Target, the divalent-cation tolerance protein CutA from a Marinimicrobia bacterium: MTIVSYILLQSTTDSLSIAKNLSKKLVDKKLSPCVHIIHSPNTYYKWEGETISTKEYIILIKTNNLNKEKIISLLNKEHNYNNPEILSRSFTIESKDYIKWFDKELNE

Starting antibody Fv, numbered sequentially along each chain (H: heavy, L: light; unprefixed residues are the target's): VH: QVKLQQSGAEFVKAGASVKLSCKTSGYNFTKRRMHWVKQSPGQGLEWIGEIITVQGLTNYNQKFKGKATLTVDKSSSTAYMHLNSLTSEDSAVYYCTSRYRFTYSWGQGTTVTVSS VL: DIELTQSPLSLPVSLGDQASISCTSSQSHLYEDENTDVHWYLQKPGQSPKLLIYTVSHRASGVPDRFSGSGSGTDFTLKISRVEAADLGIYFCSQNVEDLLTFGGGTKLEIK

Backbone model:
């Protein structure tokens, strides 16, 4: 039994060039119908023992469970961080017409 | 230990081209950005551009678009900068510097001298 | 394009003096903390530049605590509390914005 669930994958990079290139590849390869790049002007984390604040770009990738592993593989291959953030969470699409478009723009 | 070894000094005529190299060791070449920086005699640093080695993506200072071309050879962990149409204003020391987040490792510099 | 203006261009000092170097960014910003990608380097005679301070105020590994960085908005400062002979050279600030890197013009710290 194949159950289609929708997932949002999230990754973060300090490079706008990488964020744009990944987003274009994901849409072009029909791995995601829509990718958002969100500027995070203040991202706090520990670096070499100190809390620092840096500028980051958040890549939000809308997809389904069938394309998840291909996207994770692409992110790991092409991300500029040694240990990139890759998070997933489920979501529900509330519009019937949006579901039709969303599914049409994805590979099996 | 991270090491960047740059190619030797270049003495070239105006109008010629030169290709500078930066061979790296001691880190994962694909997980850093390679920047190139120009330092004219007695002057400050000018950023030429970067190549994001994992994807081969380049970002150039507008001043150096058309002048510089950045490439990499992943199999040899070597970055290259090609400078064309050289003039006396291109005489400088050129550095490669490898960036991961905020950590930079600098090469020793390559002196380019352009004669008329 | 962003310009970084350093002041002074030359800073003559006696050993043991306090030194202060200014870096001003031409970019006004939409967010108060947007200019956190400001870094400081020291280039000693005959050497390549070395990172001293990253993200405005954080000392790089091995950098003595007599070096401190501060600033916000468009104005940033590097201070050396007690200048030593090893501190002589040219100091540069840098800023990254949207994958573009800019350097300041440099400040030569030298003996009076």
């Amino acid at each position: 039994m194949t159950i289609v669930s929708y997932i949002l994958l999230q990754s973060t990079t300090d490079s706008l060039s990488i964020a744009k290139n990944l987003s274009k590849k994901l849409v072009d390869k029909k791995l995601s119908p829509c990718v958002h790049i969100i500027h995070s002007p203040n991202t706090y984390y520990k670096w070499e023992g100190e809390t620092i604040s840096t500028k980051e770009y958040i890549i939000l990738i809308k997809t389904n469970n069938l394309n998840k592993e291909k996207i994770i593989s692409l992110l790991n291959k092409e991300h500029n961080y040694n240990n990139p953030e890759i998070l997933s969470r489920s979501f529900t699409i509330e519009s019937k017409d949006y579901i039709k478009w969303f599914d049409k723009e994805l590979n099996e | 230990q991270v090491k960047l070894q740059q190619s030797g000094a270049e003495f070239v005529k105006a109008g010629a081209s030169v290709k500078l190299s930066c061979k790296t060791s001691g880190y994962n070449f694909t997980k850093r950005r390679m920047h190139w920086v120009k330092q004219s005699p007695g002057q400050g640093l000018e950023w030429i551009g970067e190549i994001i080695t994992v994807q081969g993506l380049t970002n150039y200072n507008q001043k150096f678009k058309g002048k510089a071309t950045l490439t990499v050879d992943k199999s040899s962990s070597t970055a290259y900068m090609h400078l064309n149409s050289l003039t006396s204003e291109d005489s400088a020391v050129y550095y490669c510097t490898s960036r991961y987040r905020f950590t930079y490792s600098w090469g020793q510099g390559t002196t380019v001298t352009v004669s008329s | 394009d962003i310009e970084l203006t350093q002041s002074p261009l030359s800073l003559p000092v006696s050993l043991g003096d306090q030194a202060s170097i200014s870096c001003t960014s031409s970019q006004s910003h939409l967010y108060e903390d947007e200019n956190t990608d400001v870094h400081w380097y020291l280039q000693k005679p005959g050497q390549s530049p070395k990172l001293l301070i990253y993200t405005v105020s954080h000392r790089a590994s091995g950098v003595p605590d007599r070096f401190s960085g501060s600033g916000s908005g468009t104005d940033f400062t590097l201070k050396i509390s007690r200048v030593e002979a090893a501190d002589l050279g040219i100091y540069f600030c840098s800023q990254n914005v949207e994958d573009l890197l800019t350097f300041g013009g440099g400040t030569k710290l030298e003996i009076k």

Nothing here is measured in a lab: every structure and every mutation's effect is a computed prediction.

## Round 1

H:p.Asn59Asp adds a charge to CDR-H2, and H:p.Tyr100Phe removes a hydroxyl from CDR-H3. The starting antibody has no reliable placement on the target, so neither old residue has assignable contacts. The pair is predicted to be harmful and is dropped. Placement remains uncertain, leaving the cause unknown.

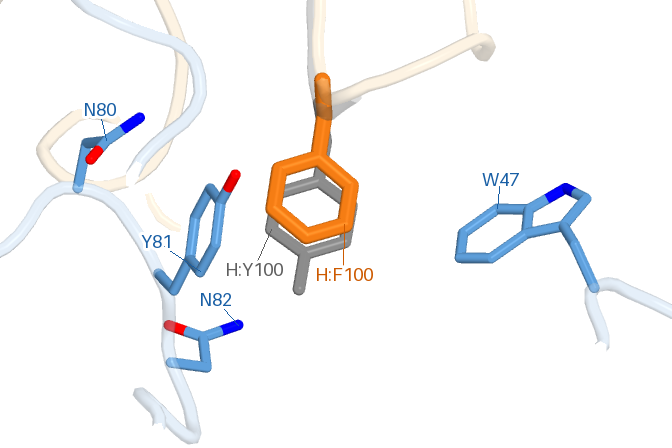
H:p.Tyr100Phe near target Trp47 and Tyr81, with the old side chain gray, the new one orange and target residues blue. Here and below, any dashes link polar atoms that lie close in one sampled model; some don't hold up in repeat predictions, and the text doesn't count them.

## Round 2

H:p.Tyr100Ser, H:p.Arg101Thr and framework mutation L:p.Tyr54Gln replace large side chains whose partners are undefined. The result is a predicted loss, and the parent sequence stays. No dependable interface emerges to explain it.

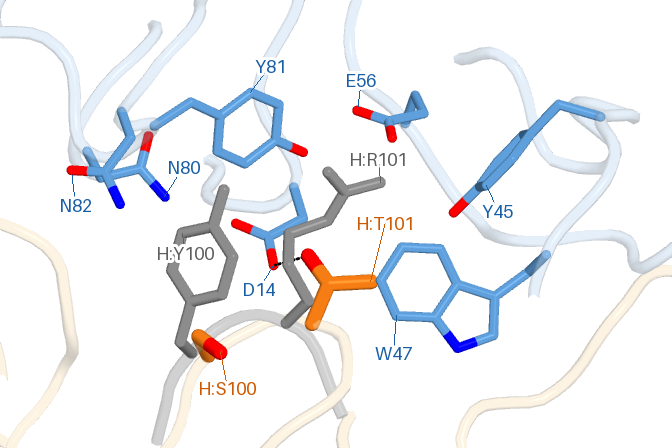
H:p.Arg101Thr and H:p.Tyr100Ser near target Trp47, Glu56 and Tyr81.

## Round 3

H:p.Arg101Asn, L:p.Glu34Leu and L:p.Tyr54Ser remove two charges and a ring, again without known contacts. This set is predicted to be harmful and is discarded. The antibody's position remains unresolved.

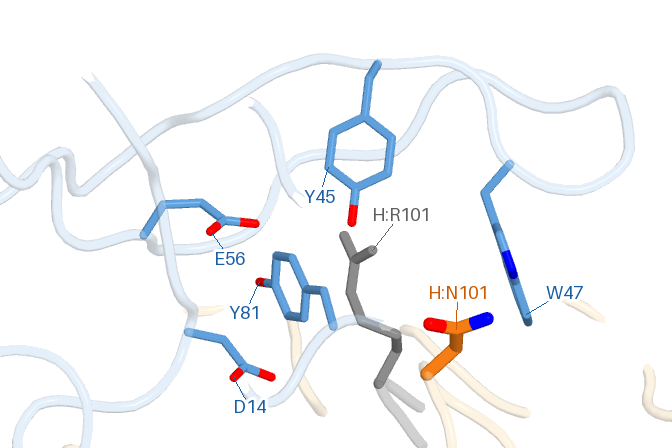
H:p.Arg101Asn near target Tyr45, Trp47 and Glu56.

## Round 4

H:p.Lys31Arg in CDR-H1 accompanies H:p.Phe102His in CDR-H3; neither old residue has established partners. A predicted gain makes this the parent sequence.

The complex now takes a credible shape. H:Arg31 hydrogen-bonds to the backbone of Asn76 and His79 and rests against Tyr81 and Asn82. H:His102 lies against Trp47, Ile52 and Thr54 and hydrogen-bonds to Tyr45, which phenylalanine's ring cannot do. Either mutation could be responsible.

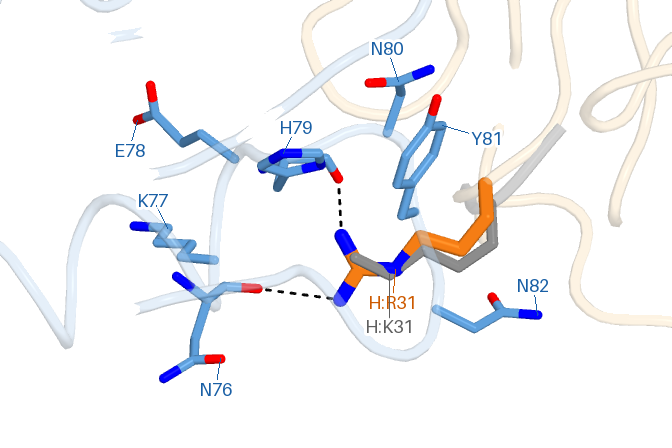
H:p.Lys31Arg near target Asn76, His79, Tyr81 and Asn82.

## Round 5

The mutations are H:p.Arg33Gln, H:p.Thr103Ser and L:p.Asn35Ser. H:Arg33 forms a salt bridge with Asp14, H:Thr103 grazes Trp47, and L:Asn35 in CDR-L1 hydrogen-bonds to Asn42 and Ser53. Together they are predicted to be helpful and are kept.

L:Ser35 retains those bonds and adds others to the backbone of Pro41 and Ser53, perhaps because a shorter side chain lets its loop approach. H:Gln33 and H:Ser103 make little or no contact, while H:Arg99 takes over the Asp14 salt bridge.

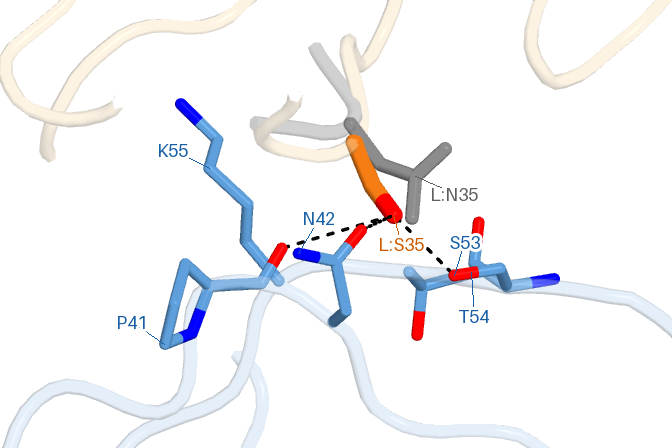
L:p.Asn35Ser near target Pro41, Asn42 and Ser53.

## Round 6

H:p.Ile52Leu reshapes a side chain touching Ile18, and H:p.Arg99Leu replaces the one paired with Asp14. A large predicted loss rules the pair out. The antibody no longer docks convincingly; leucine's inability to pair with an acid is one plausible cause.

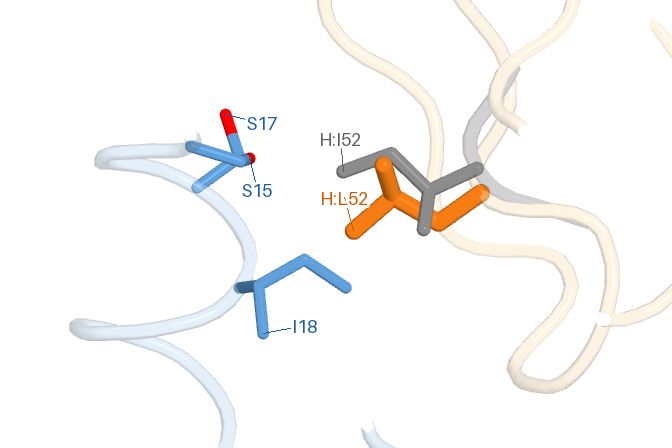
H:p.Ile52Leu near target Ser15, Ser17 and Ile18.

## Round 7

L:p.Asn96Arg and L:p.Leu101Thr alter CDR-L3, where L:Asn96 brushes Lys55 and L:Leu101 has no lasting contact. The pair brings a predicted gain and joins the parent sequence.

L:Arg96 reaches Asp14 with both a salt bridge and a hydrogen bond to its backbone, while L:Thr101 stays clear. A second positive partner for this acid probably helps, although the mutations are not separated.

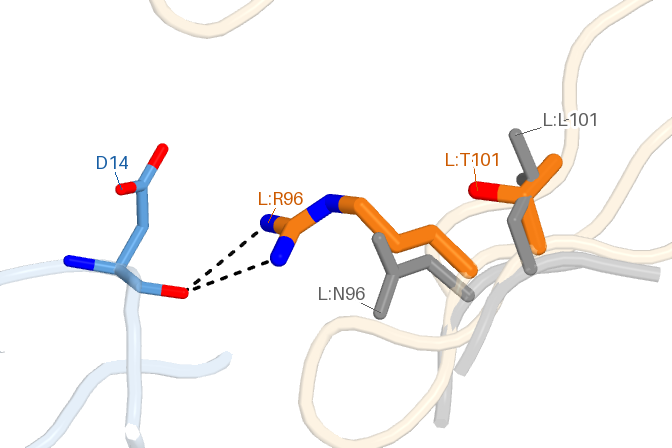
L:p.Asn96Arg and L:p.Leu101Thr with target Asp14.

## Round 8

In H:p.Leu57Ile and L:p.Asp33Asn, the old leucine rests on helix residues Ser17 and Asn21, and the aspartate's backbone hydrogen-bonds to Asn42. The pair is predicted to be harmless, but offers no advance and is not kept. H:Ile57 covers the same patch, as suits a leucine isomer, while L:Asn33 only skims Asn42.

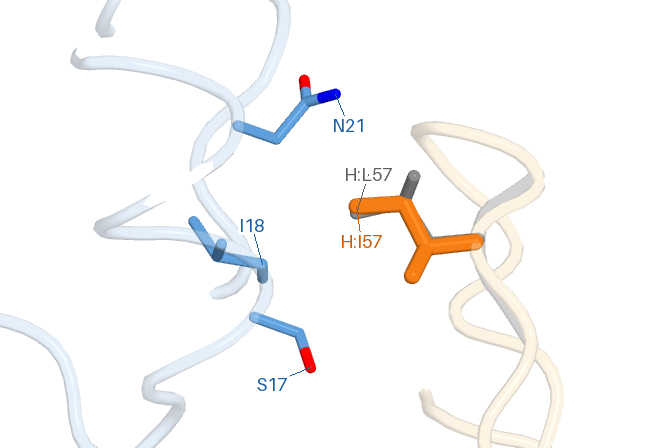
H:p.Leu57Ile near target Ser17, Ile18 and Asn21.

## Round 9

H:p.Arg101Thr comes with L:p.Asp99Glu. H:Arg101 lies against Tyr45, Trp47 and Tyr81, hydrogen-bonds to Tyr45 and forms a salt bridge with Glu56. L:Asp99 hydrogen-bonds to Ser15, Ser17 and the backbone of Leu16 and Ser17. They are dropped after a large predicted loss.

No reliable placement survives. Threonine lacks arginine's reach and charge, and glutamate may be too long to cap the start of the target helix.

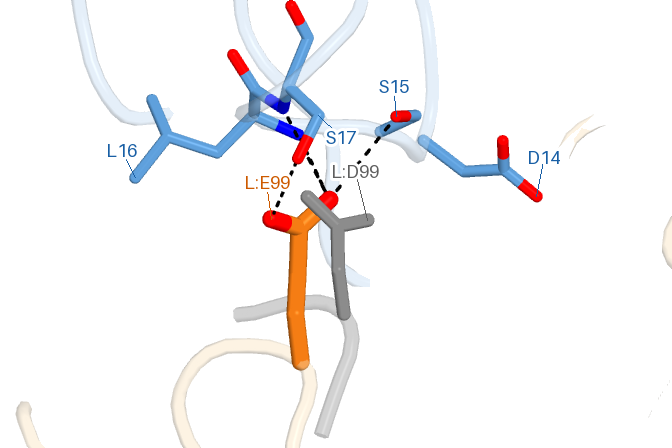
L:p.Asp99Glu near target Ser15, Leu16 and Ser17.

## Round 10

H:p.Leu57Thr and H:p.Arg99Tyr change the residues contacting Ser17 and Asn21, and Asp14, respectively. The combination is predicted to be very harmful and is rejected.

H:Thr57 scarcely reaches Asn21, and H:Tyr99 offers Asp14 only a neutral hydrogen bond. Neighboring H:Tyr100 and H:Arg101 lose some aromatic packing, suggesting a wider disturbance.

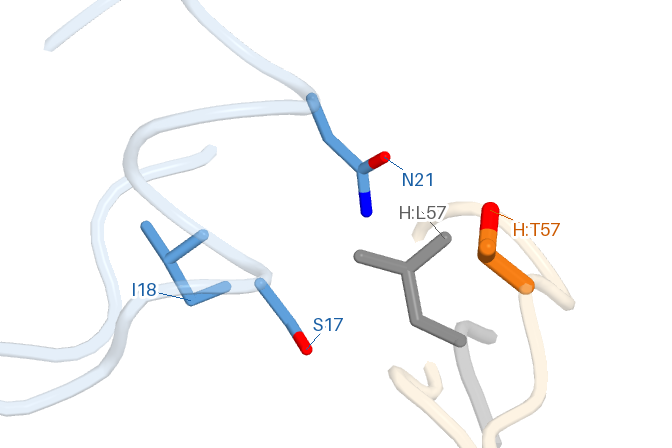
H:p.Leu57Thr near target Ser17, Ile18 and Asn21.

## Round 11

H:p.His102Pro replaces the ring contacting Tyr45, Trp47, Ile52 and Thr54, while L:p.Arg96Asn reverts a partner of Asp14. The predicted loss is large, so the parent sequence stands.

H:Pro102 keeps only Trp47, and L:Asn96 returns to brushing Lys55. Beyond these missing contacts, proline's rigid backbone may distort CDR-H3.

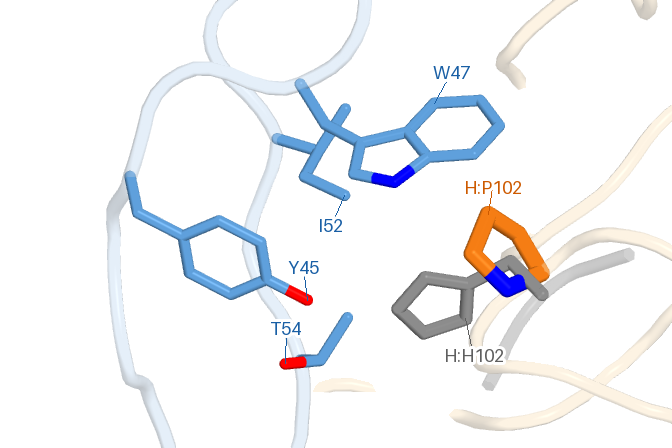
H:p.His102Pro near target Tyr45, Trp47, Ile52 and Thr54.

## Round 12

H:p.Arg99Tyr is paired with H:p.Tyr100Gly. H:Arg99 bridges to Asp14; H:Tyr100 nestles against Trp47, Tyr81 and Asn82 and hydrogen-bonds to the Asn82 backbone. Both are discarded, with a large predicted loss.

H:Tyr99 again substitutes a hydrogen bond for the salt bridge, and H:Gly100 holds no contact. Lost charge pairing and an emptied aromatic site probably both matter.

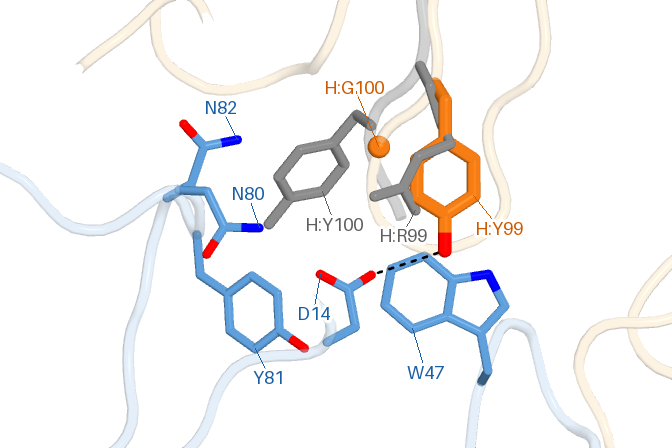
H:p.Tyr100Gly and H:p.Arg99Tyr near target Asp14, Trp47 and Tyr81.

## Round 13

H:p.Arg31Glu, L:p.Ser35Gly and L:p.Arg96Phe each replace a hydrogen-bonding residue: H:Arg31 engages Asn76 and His79, L:Ser35 engages Pro41, Asn42 and Ser53, and L:Arg96 engages Asp14. The trio is predicted to be severely harmful and is not adopted.

All those bonds vanish. Glutamate cannot donate to backbone carbonyls, glycine lacks a hydroxyl, and phenylalanine cannot pair with an acid, so each may contribute.

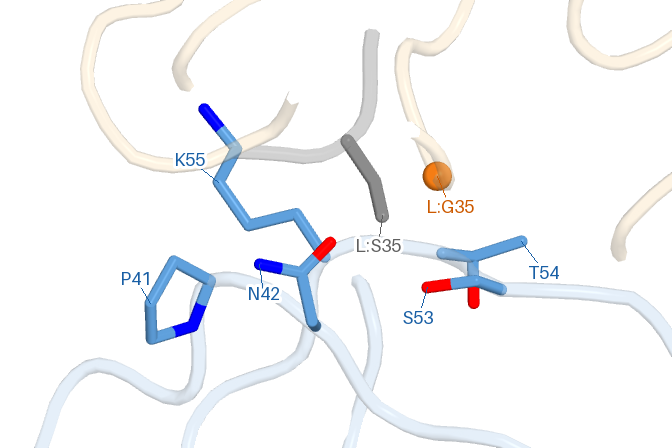
L:p.Ser35Gly near target Pro41, Asn42 and Ser53.

## Round 14

The mutations are H:p.Arg31Tyr, L:p.Asp33Glu and L:p.Asp99Thr. H:Arg31 bonds to the Asn76 and His79 backbone, L:Asp33 to Asn42, and L:Asp99 to Ser15 through Ser17. A large predicted loss leaves the parent sequence unchanged.

L:Glu33 preserves its backbone bond, but H:Tyr31 merely leans on Asn80 through Asn82, and L:Thr99 just grazes Ser17. The two lost hydrogen-bond networks are the likelier causes.

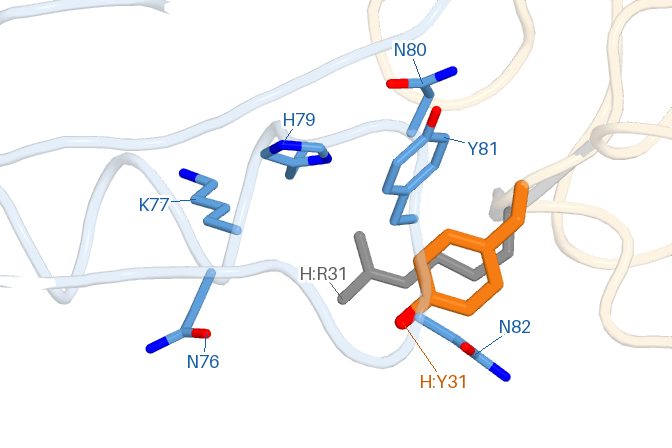
H:p.Arg31Tyr near target Asn76, His79 and Asn80 through Asn82.

## Round 15

H:p.Arg31Lys revisits the partner of Asn76 and His79, and H:p.His102Val that of Tyr45, Trp47, Ile52 and Thr54. The pair is predicted to be harmless, with no gain, and is set aside.

H:Lys31 makes the same backbone bonds, suggesting that either positive donor serves. H:Val102 still touches Trp47 and Ile52, so histidine's bond to Tyr45 appears dispensable here.

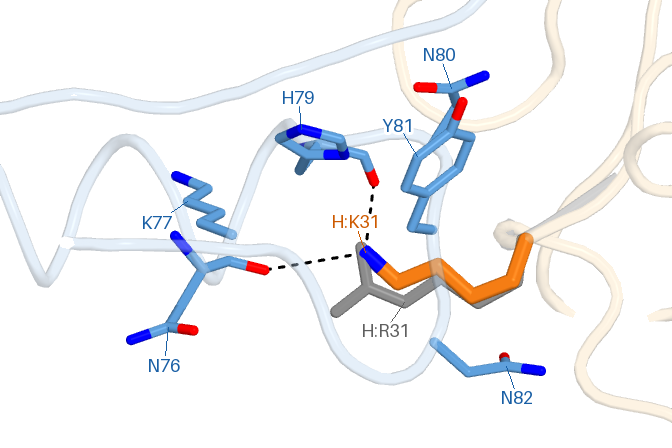
H:p.Arg31Lys near target Asn76, His79 and Asn82.

## Round 16

H:p.Thr30Ile joins H:p.Leu57Ile and L:p.Asp33Asn. H:Thr30 has no stable contact, H:Leu57 touches Ser17 and Asn21, and L:Asp33 bonds to Asn42. This is a predicted gain, and all three are carried forward.

The latter two behave as in round 8, where they were neutral, which points to H:Ile30. It makes no stable contact either, but adjacent H:Arg31 now touches Asn80, so it may act through the loop's shape.

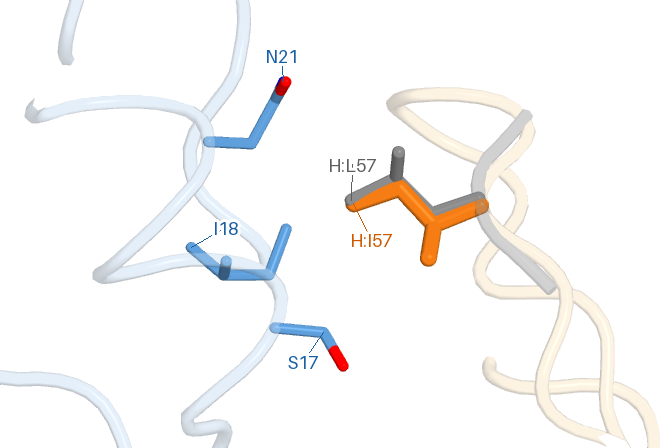
H:p.Leu57Ile beside target Ser17, Ile18 and Asn21.

## Round 17

H:p.Thr53Val in CDR-H2 and L:p.Asp37Glu in CDR-L1 change residues with no persistent target contact. They are predicted to be helpful and enter the parent sequence. Neither new residue engages the target, so contacts do not explain the result.

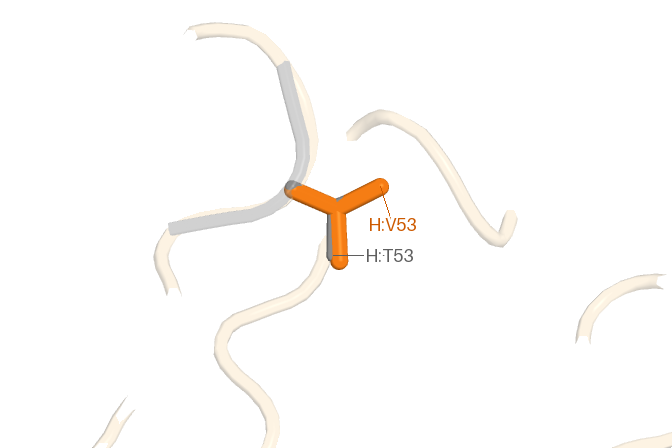
H:p.Thr53Val, with no target residue close enough to draw.

## Round 18

H:p.Ile52Met, L:p.Glu34Ser and L:p.Arg96Glu come together. H:Ile52 touches Ile18, L:Glu34 rests on Pro41 and pairs with Lys55, and L:Arg96 now bonds only to the Asp14 backbone. The set incurs a large predicted loss and is dropped.

H:Met52 still meets Ile18, but L:Ser34 loses the salt bridge, and L:Glu96 abandons Asp14 for Lys55. H:Tyr100 and L:Tyr54 lose contact with Trp47, damage that the new charge pair apparently cannot offset.

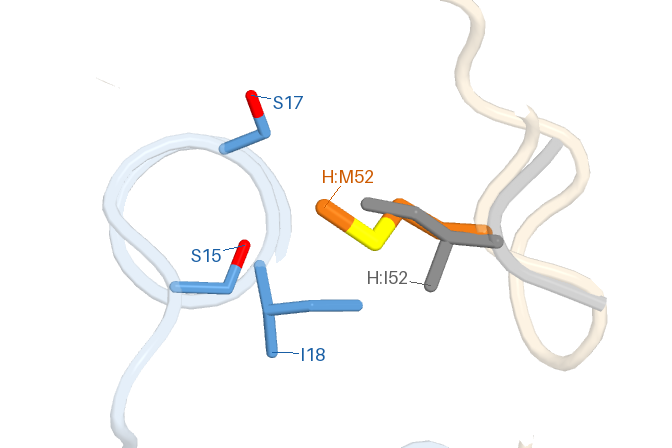
H:p.Ile52Met near target Ser15, Ser17 and Ile18.

## What the predictions favor

The best design is the parent sequence from round 17, a large predicted gain over the start, with a confidently modelled interface: VH: QVKLQQSGAEFVKAGASVKLSCKTSGYNFIRRQMHWVKQSPGQGLEWIGEIIVVQGITNYNQKFKGKATLTVDKSSSTAYMHLNSLTSEDSAVYYCTSRYRHSYSWGQGTTVTVSS VL: DIELTQSPLSLPVSLGDQASISCTSSQSHLYENESTEVHWYLQKPGQSPKLLIYTVSHRASGVPDRFSGSGSGTDFTLKISRVEAADLGIYFCSQRVEDLTTFGGGTKLEIK

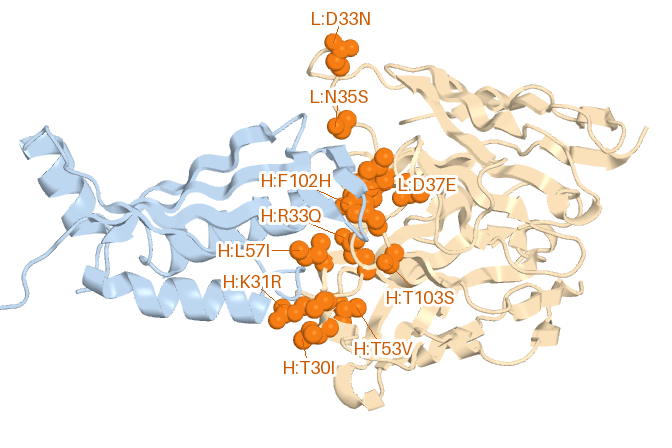
The final complex, target pale blue and binder pale orange, with side chains differing from the start as orange spheres.

The predictions favor large side chains against the aromatic patch of Tyr45, Trp47 and Tyr81: H:Tyr100, and H:Arg101, which also pairs with Glu56. Beside them, H:102 accepts histidine or valine. Asp14 favors arginines at H:99 and L:96, and the backbone around Asn76 and His79 suits arginine or lysine at H:31.

Short polar residues fit elsewhere, with L:Asp99 at Ser15 through Ser17 and L:Ser35 at Pro41, Asn42 and Ser53. L:Glu34 complements Lys55, while aliphatic residues at H:52 and H:57 cover the helix around Ile18.

The predictions argue against neutralizing or reversing these charges, shrinking H:100 or H:101, resizing L:Asp99, and placing proline at H:102 or glycine at L:35. Because these mutations always came in combinations, each individual preference remains an inference.